Designing a nanobody against a Bacteroidota arsenate reductase

The target was arsenate reductase (glutaredoxin) from Bacteroidota: MVRIYHNPRCRKSRAGLDFLKTKNIDFEIIEYMKKSLPASEIRSILKKSGLKIEDLLRKQEDDYKNLIKGKQLTEDELIDMIVSFPNLLQRPIVISDTQAVIADPPENLNIIL

The starting binder was a nanobody: QVQLVESGGGLVQAGGSLRLSCVVSGSVFNVNPMGWYRQAPGKQRELVAAILRSGTPLYVDSVKGRFTISKDNAKKTVYLQMNSLKPEDTADYFCNLIASEDYPLDVWGQGTQVTVSS

Predicted starting complex, target first:
């Protein structure tokens, strides 16, 4: 089951969702800003994408600049930061049973479809 | 079932110090990050400092070097030591159990007022 981690207030997240809608596949929309993602879900995204935890962080965010920038936090600490401060999460993220990508640009979805 | 009780606020001259305390009731101490937030009149509540489950402290730039967050596990208490206070630090200060996987709901205290006079 394909899932998209989506923030409807974000133009890039909407673009990724619109692109996914053109693919004639079933998918579930997860609005991660409404509920904290479990740490296990973030670890699943990392495993399936091959990305590093730093790749999942939105470095332009005030929470990143104020709390994370310039500190040596462990991977577990950074995952906990995303759980507690979900605006730190890169979006949109699309995950299938076997793969995950950051769907910005939306064409990154071609890698997993 | 989780309650947070802040204390230690008051009136202080600019340049002075205060120590805020937040006592946590219940068995969830150390399973979530804890934070101190503040809200000045007419402004939105903002994070001041956080302490991660690991014990790692985090600070916003405006208080870095002046404020220290710490915790005492035996007393189930989180502290905010505030030094070199400025009138701009005047606000209601709130303790927060920050939502996390182990306890997925934010819990807020009722707040304690800090007033810094010039």
């Amino acid at each position: 089951m394909v899932r998209i981690y989506h923030n409807p207030r974000c133009r890039k997240s909407r673009a990724g969702l619109d692109f996914l809608k053109t693919k004639n596949i079933d998918f579930e929309i997860i609005e991660y800003m409404k509920k904290s993602l479990p740490a296990s879900e973030i670890r699943s995204i990392l495993k399936k994408s091959g990305l590093k935890i730093e790749d999942l962080l939105r470095k332009q965010e005030d929470d990143y600049k104020n709390l994370i920038k310039g500190k040596q936090l462990t991977e577990d600490e950074l995952i906990d930061m995303i759980v507690s401060f979900p605006n730190l999460l890169q979006r949109p993220i699309v995950i299938s049973d076997t793969q995950a990508v950051i769907a910005d640009p939306p064409e990154n979805l071609n890698i997993i479809l | 079932q989780v309650q947070l009780v802040e204390s230690g606020g008051g009136l202080v001259q600019a340049g002075g110090s205060l120590r805020l305390s937040c006592v946590v009731s219940g068995s969830v101490f150390n399973v979530n990050p804890m934070g101190w937030y503040r809200q000045a009149p007419g402004k939105q509540r903002e994070l001041v400092a956080a302490i991660l489950r690991s014990g790692t402290p985090l600070y916003v730039d405006s208080v870095k070097g002046r404020f220290t967050i710490s915790k005492d596990n035996a007393k189930k208490t989180v502290y905010l030591q505030m030094n070199s206070l400025k009138p701009e630090d005047t606000a209601d200060y709130f303790c927060n159990l920050i939502a996390s996987e182990d306890y997925p709901l934010d819990v807020w205290g009722q707040g304690t007022q800090v007033t810094v006079s010039s």

Residues are numbered sequentially along each chain, without an antibody numbering scheme. All structures and binding outcomes here came from computational prediction, and none was measured.

The site combined helical target residues (A39, S40, R43, N66, L67, E77, D80, M81, V83 and S84) with loop residues (S36, L37, P38, K71, L73 and F85). In the starting model, the binder's framework L47 lay against target L67 and F85. In CDR2, L52 packed against target E77 and M81, and L58 against L67, K71 and M81. Binder S54 and T56 hydrogen-bonded to E77, and the P57 backbone to K71. In CDR3, the A99 backbone bonded to target S84, while E101 rested on target P38 and A39 and bonded to the latter's backbone.

All mutations were in the binder. Each variant was built on and compared with the reference, the best design up to that point.

The combination of L52->A, I98->H and A99->Y was predicted to be strongly unfavorable for binding. The model could not place this variant reliably. Alanine shortened the CDR2 side chain that had covered target E77 and M81. In CDR3, histidine added polarity near target S84 and F85, and tyrosine added bulk where the backbone had bonded to S84. Lost packing and crowding were both plausible, but no mutation could be singled out.

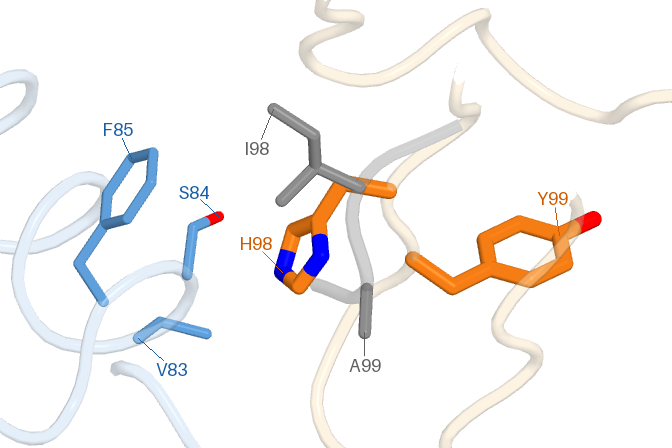
A99->Y and I98->H laid onto the reference pose near target V83, S84 and F85, with old side chains gray, new ones orange and target residues blue. Throughout, dashed lines are the polar contacts of just the one model drawn; the text counts only contacts that most of the models share.

With S100->G in CDR3, predicted binding moved upward, and this variant became the reference. Serine had only grazed target V83 and S84, and glycine did much the same while also brushing S36. The backbone bond from binder P57 to target K71 disappeared. These contacts did not explain the gain, although glycine's flexibility may have let the loop settle differently.

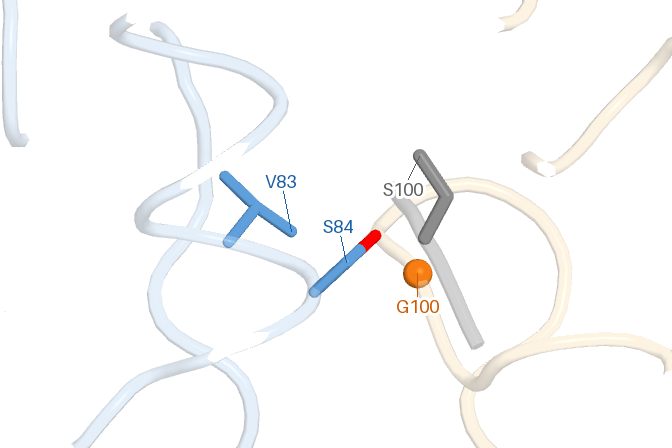
S100->G beside target V83 and S84.

Were the binder to take on L58->Y and Y59->V in CDR2, the predicted result would be a large loss of binding. No dependable pose emerged. L58 had fitted against target L67, K71 and M81, where a larger, rigid ring might not fit. Y59 had only skimmed target N66 and L67, but replacing it could also have disturbed the binder's own packing.

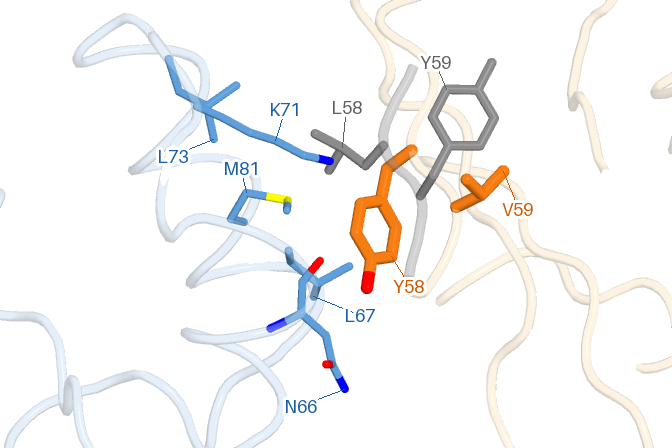
L58->Y and Y59->V near target N66, L67, K71, L73 and M81.

As a result of S54->T and L58->Y, much of the predicted affinity was lost. The binding arrangement was again uncertain. Threonine kept a hydroxyl but added a methyl group where serine had bonded to target E77. Tyrosine at 58 had now appeared in two poor variants, which cast suspicion on it, although it was never tested alone.

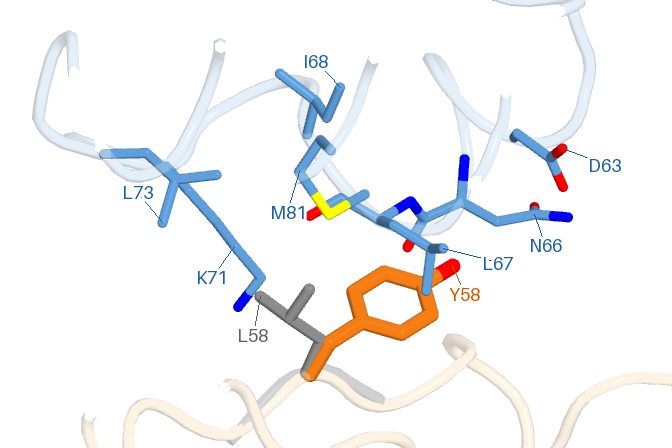
L58->Y laid onto the reference pose among target residues including L67, K71 and M81.

When T56->M and I98->T were applied, modelled binding weakened sharply. The variant had no convincing placement on the target. Methionine could not replace the hydrogen bond from T56 to target E77, and threonine offered less hydrophobic surface than I98, which in this reference packed against target F85. Either change could have contributed.

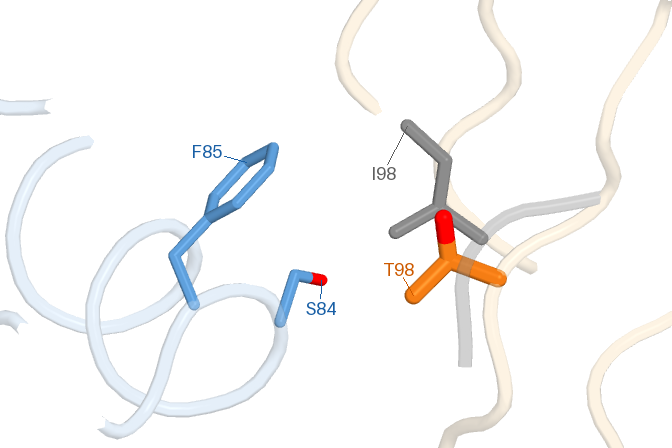
I98->T laid onto the reference pose beside target S84 and F85.

N32->R in CDR1 left predicted affinity diminished relative to the reference. Asparagine had made no consistent target contact, whereas arginine hydrogen-bonded to S84, and the bond from binder P57 to target K71 returned. However, binder L47 lost its packing on target L67, and A99 its backbone bond to S84. In this setting, the new bonds apparently did not repay what was displaced.

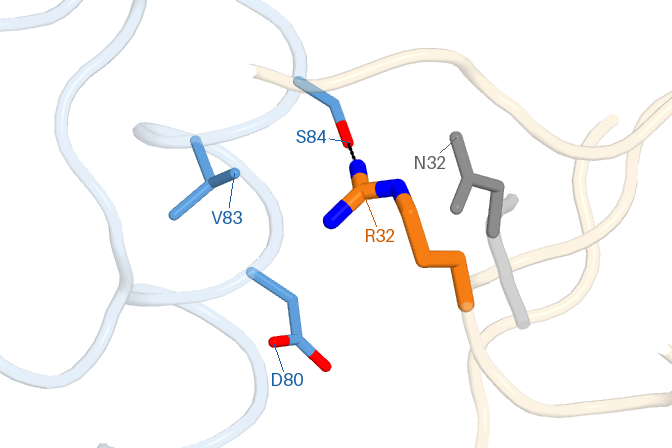
N32->R near target D80, V83 and S84.

S54->A was predicted to be unfavorable for binding. Serine had both packed against and hydrogen-bonded to target E77, while alanine kept no lasting contact. Because the mutation removed only a hydroxyl, it offered fairly direct evidence that a donor facing this carboxylate was useful.

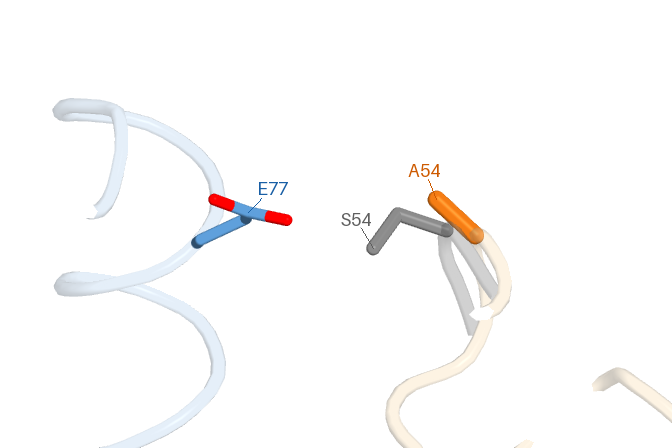
S54->A beside target E77.

For P33->L in CDR1 together with P104->H in CDR3, the predicted direction of binding was upward, and the pair was carried into a new reference. Both prolines had been at the fringe of contact. Leucine now packed against target S84 and F85, while histidine lay against S36 and hydrogen-bonded to the V83 backbone. Binder N32 also came to rest on target D80 and bonded to it.

There were costs: binder L58 left target L67, I98 left F85, A99 lost its bond to S84, and binder R53 approached the similarly charged target R43. The added hydrophobic cover and polar contacts presumably outweighed these, though the credit could not be divided between the mutations.

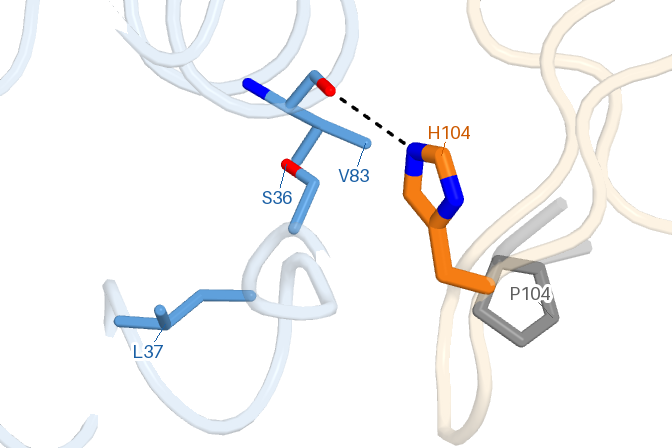
P104->H near target S36, L37 and V83, with the earlier binder laid onto the new pose.

Introducing S54->I and D102->L brought a large predicted loss of binding. The model found no trustworthy pose. Serine had bonded to target E77, and the CDR3 aspartate to target S40. Both replacements were hydrocarbon side chains unable to make those bonds, which probably left polar target groups without partners.

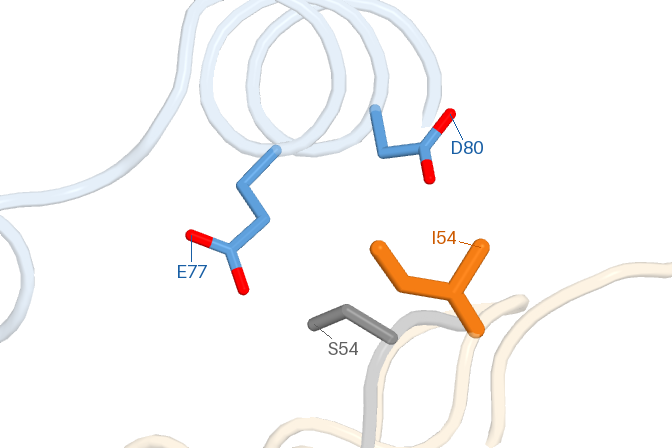
S54->I near target E77 and D80.

As a result of P57->F in CDR2, predicted affinity fell steeply. The complex could not be modelled with confidence. P57 had no steady target contact in this reference, so lost contacts did not explain the result. Proline restricts backbone rotation and may have held the neighboring T56 and L58 in position.

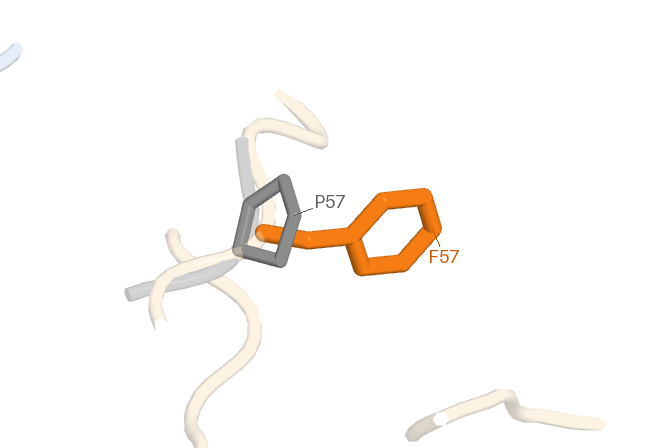
P57->F, with no target residue close enough to be drawn.

With T56->L and D102->A applied, the binder's hold on the target was expected to weaken greatly. Its position was left unresolved. The mutations removed the hydroxyl bonded to target E77 and the carboxylate bonded to target S40. Each position had now twice received a nonpolar residue in a poor variant, but always alongside another mutation.

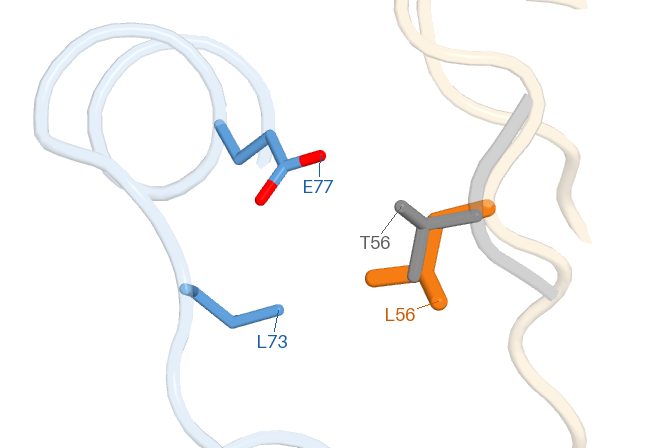
T56->L near target L73 and E77.

N32->Y, L52->T and S54->N together put predicted affinity far below that of the reference. Tyrosine lost the asparagine's bond to target D80 and its packing on D80 and V83. T52 and N54 both bonded to and packed against target E77, but position 52 no longer covered M81. Binder L33 moved from target S84 and F85 to D80 and M81, I98 left V83, and T56 gained contact with L73. Satisfying E77 was evidently not enough when the surrounding packing was rearranged.

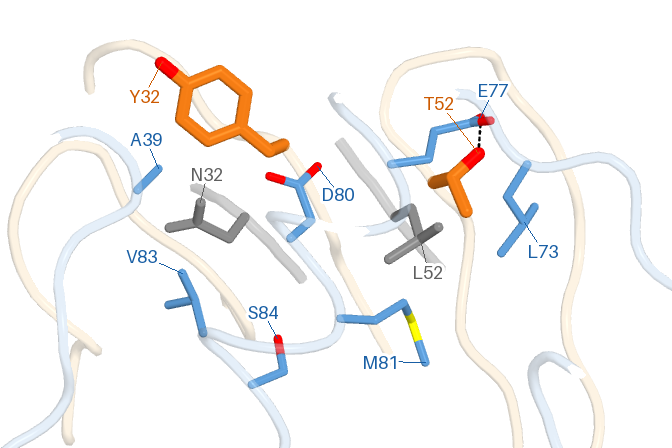
N32->Y and L52->T among target residues including E77, D80, M81 and V83.

Y59->M was predicted to be highly unfavorable for binding. Methionine, like tyrosine, hardly reached target N66 and L67, yet the pose shifted. Binder L58 regained target L67 and I98 regained F85, while N32 lost D80 and L33 lost F85. The aromatic ring may therefore have supported the binder's shape or orientation, a role that could also have mattered in the earlier valine variant.

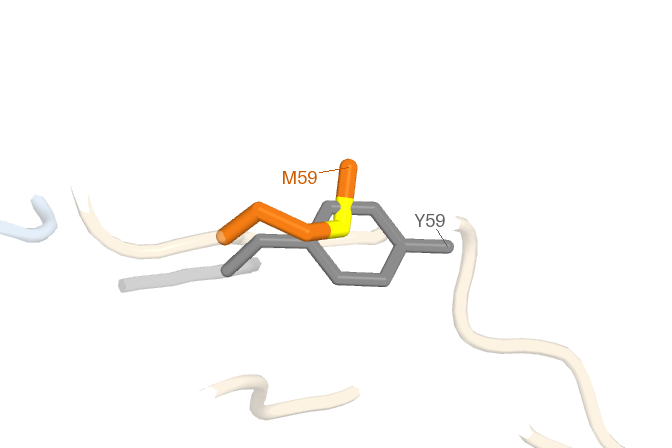
Y59->M, with no target residue near enough to appear.

With N32->R, S54->Y and E101->W, predicted binding went sharply downward. The nanobody adopted a different pose. In the reference, E101 had formed a salt bridge with target R43 and backbone bonds with S40, whereas tryptophan lay against N66 and L67 and bonded through its backbone to D63. Position 54 left target E77 for A39, D80 and V83, and position 32 lost its contacts with D80 and V83. The large aromatics found new partners, but these seemingly could not replace the original polar anchors.

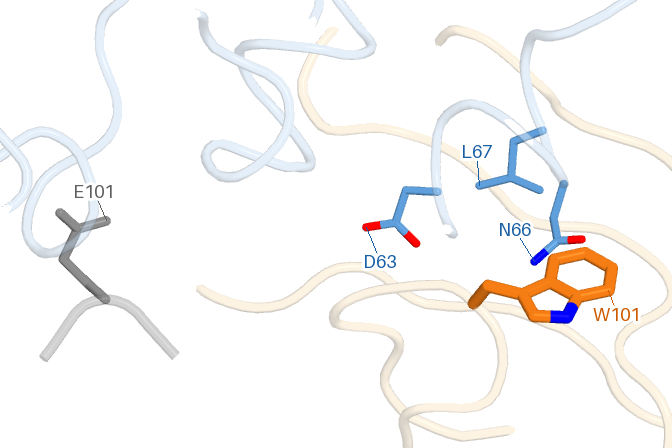
E101->W near target D63, N66 and L67, with the earlier binder laid onto the new pose.

Were the binder to take on Y103->E in CDR3, predicted binding would be about unchanged, so the reference was kept. Both side chains only brushed target P38. Tolerance of such different chemistry suggested that this position contributed little directly.

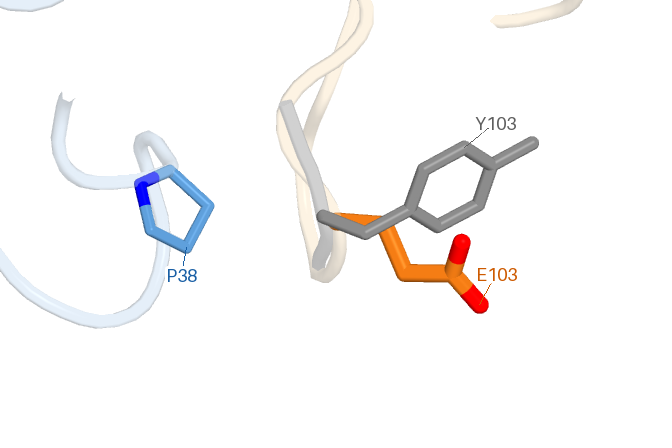
Y103->E beside target P38.

As a result of N32->R, G100->S and Y103->D, predicted affinity was gained, and this variant became the reference. Arginine kept the packing on target D80 and V83 and replaced the hydrogen bond to D80 with a salt bridge, despite lying near the positive R43. Glycine had bonded backbone to backbone with target A39; the restored serine also bonded to that backbone and added packing on V83. D103 remained marginal to target P38. Binder R53 no longer sat close to target R43, while H104 lost its bond to V83.

Arginine at 32 had earlier been unfavorable alone, and glycine at 100 had earlier been preferred to serine. The intervening changes at 33 and 104 may have altered what these positions could reach, although no single mutation could be credited here.

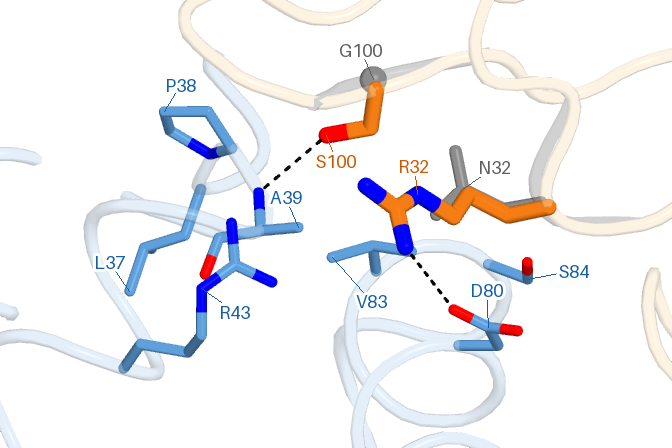
N32->R and G100->S among target residues including A39, R43, D80 and V83.

That variant was the best overall, with a confidently modelled interface and predicted binding far better than the start. It retained N32->R, P33->L, Y103->D and P104->H, with position 100 back to serine.

Its sequence was: QVQLVESGGGLVQAGGSLRLSCVVSGSVFNVRLMGWYRQAPGKQRELVAAILRSGTPLYVDSVKGRFTISKDNAKKTVYLQMNSLKPEDTADYFCNLIASEDDHLDVWGQGTQVTVSS

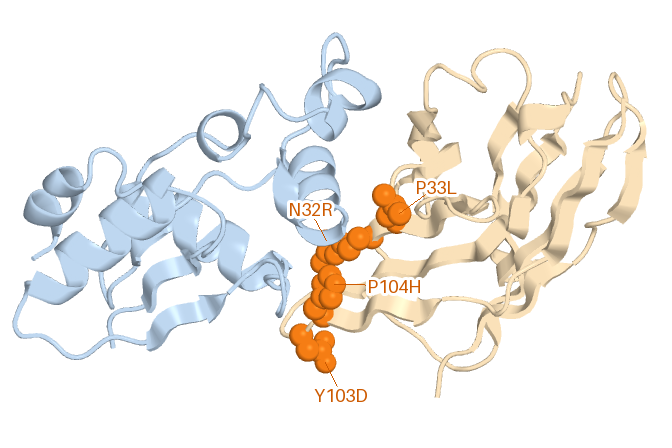
The final complex, with the target pale blue, the binder pale orange and side chains that differ from the start shown as orange spheres.

The predictions favored a binder that covered the target's hydrophobic patch and paired with the polar groups around it. Leucines at binder 33, 47, 52 and 58 collectively covered target L67, M81 and F85, with I98 against V83 and S84 and H104 against S36. Target E77 was served by the small hydroxyl side chains of binder S54 and T56, and D80 by salt bridges from R32 and R53. In CDR3, acidic E101 paired with target R43, D102 bonded to S40, and S100 bonded to the A39 backbone.

The predictions argued against removing the hydroxyl at 54 or replacing P57 or Y59, even though the latter two made little direct contact. With less certainty, because the mutations came in groups, they disfavored nonpolar residues at 56 and 102, smaller ones at 52, and bulky aromatics at 32, 54, 58, 99 and 101. Position 103 tolerated acidic side chains, while the preferences at 32 and 100 appeared to depend on the rest of the binder.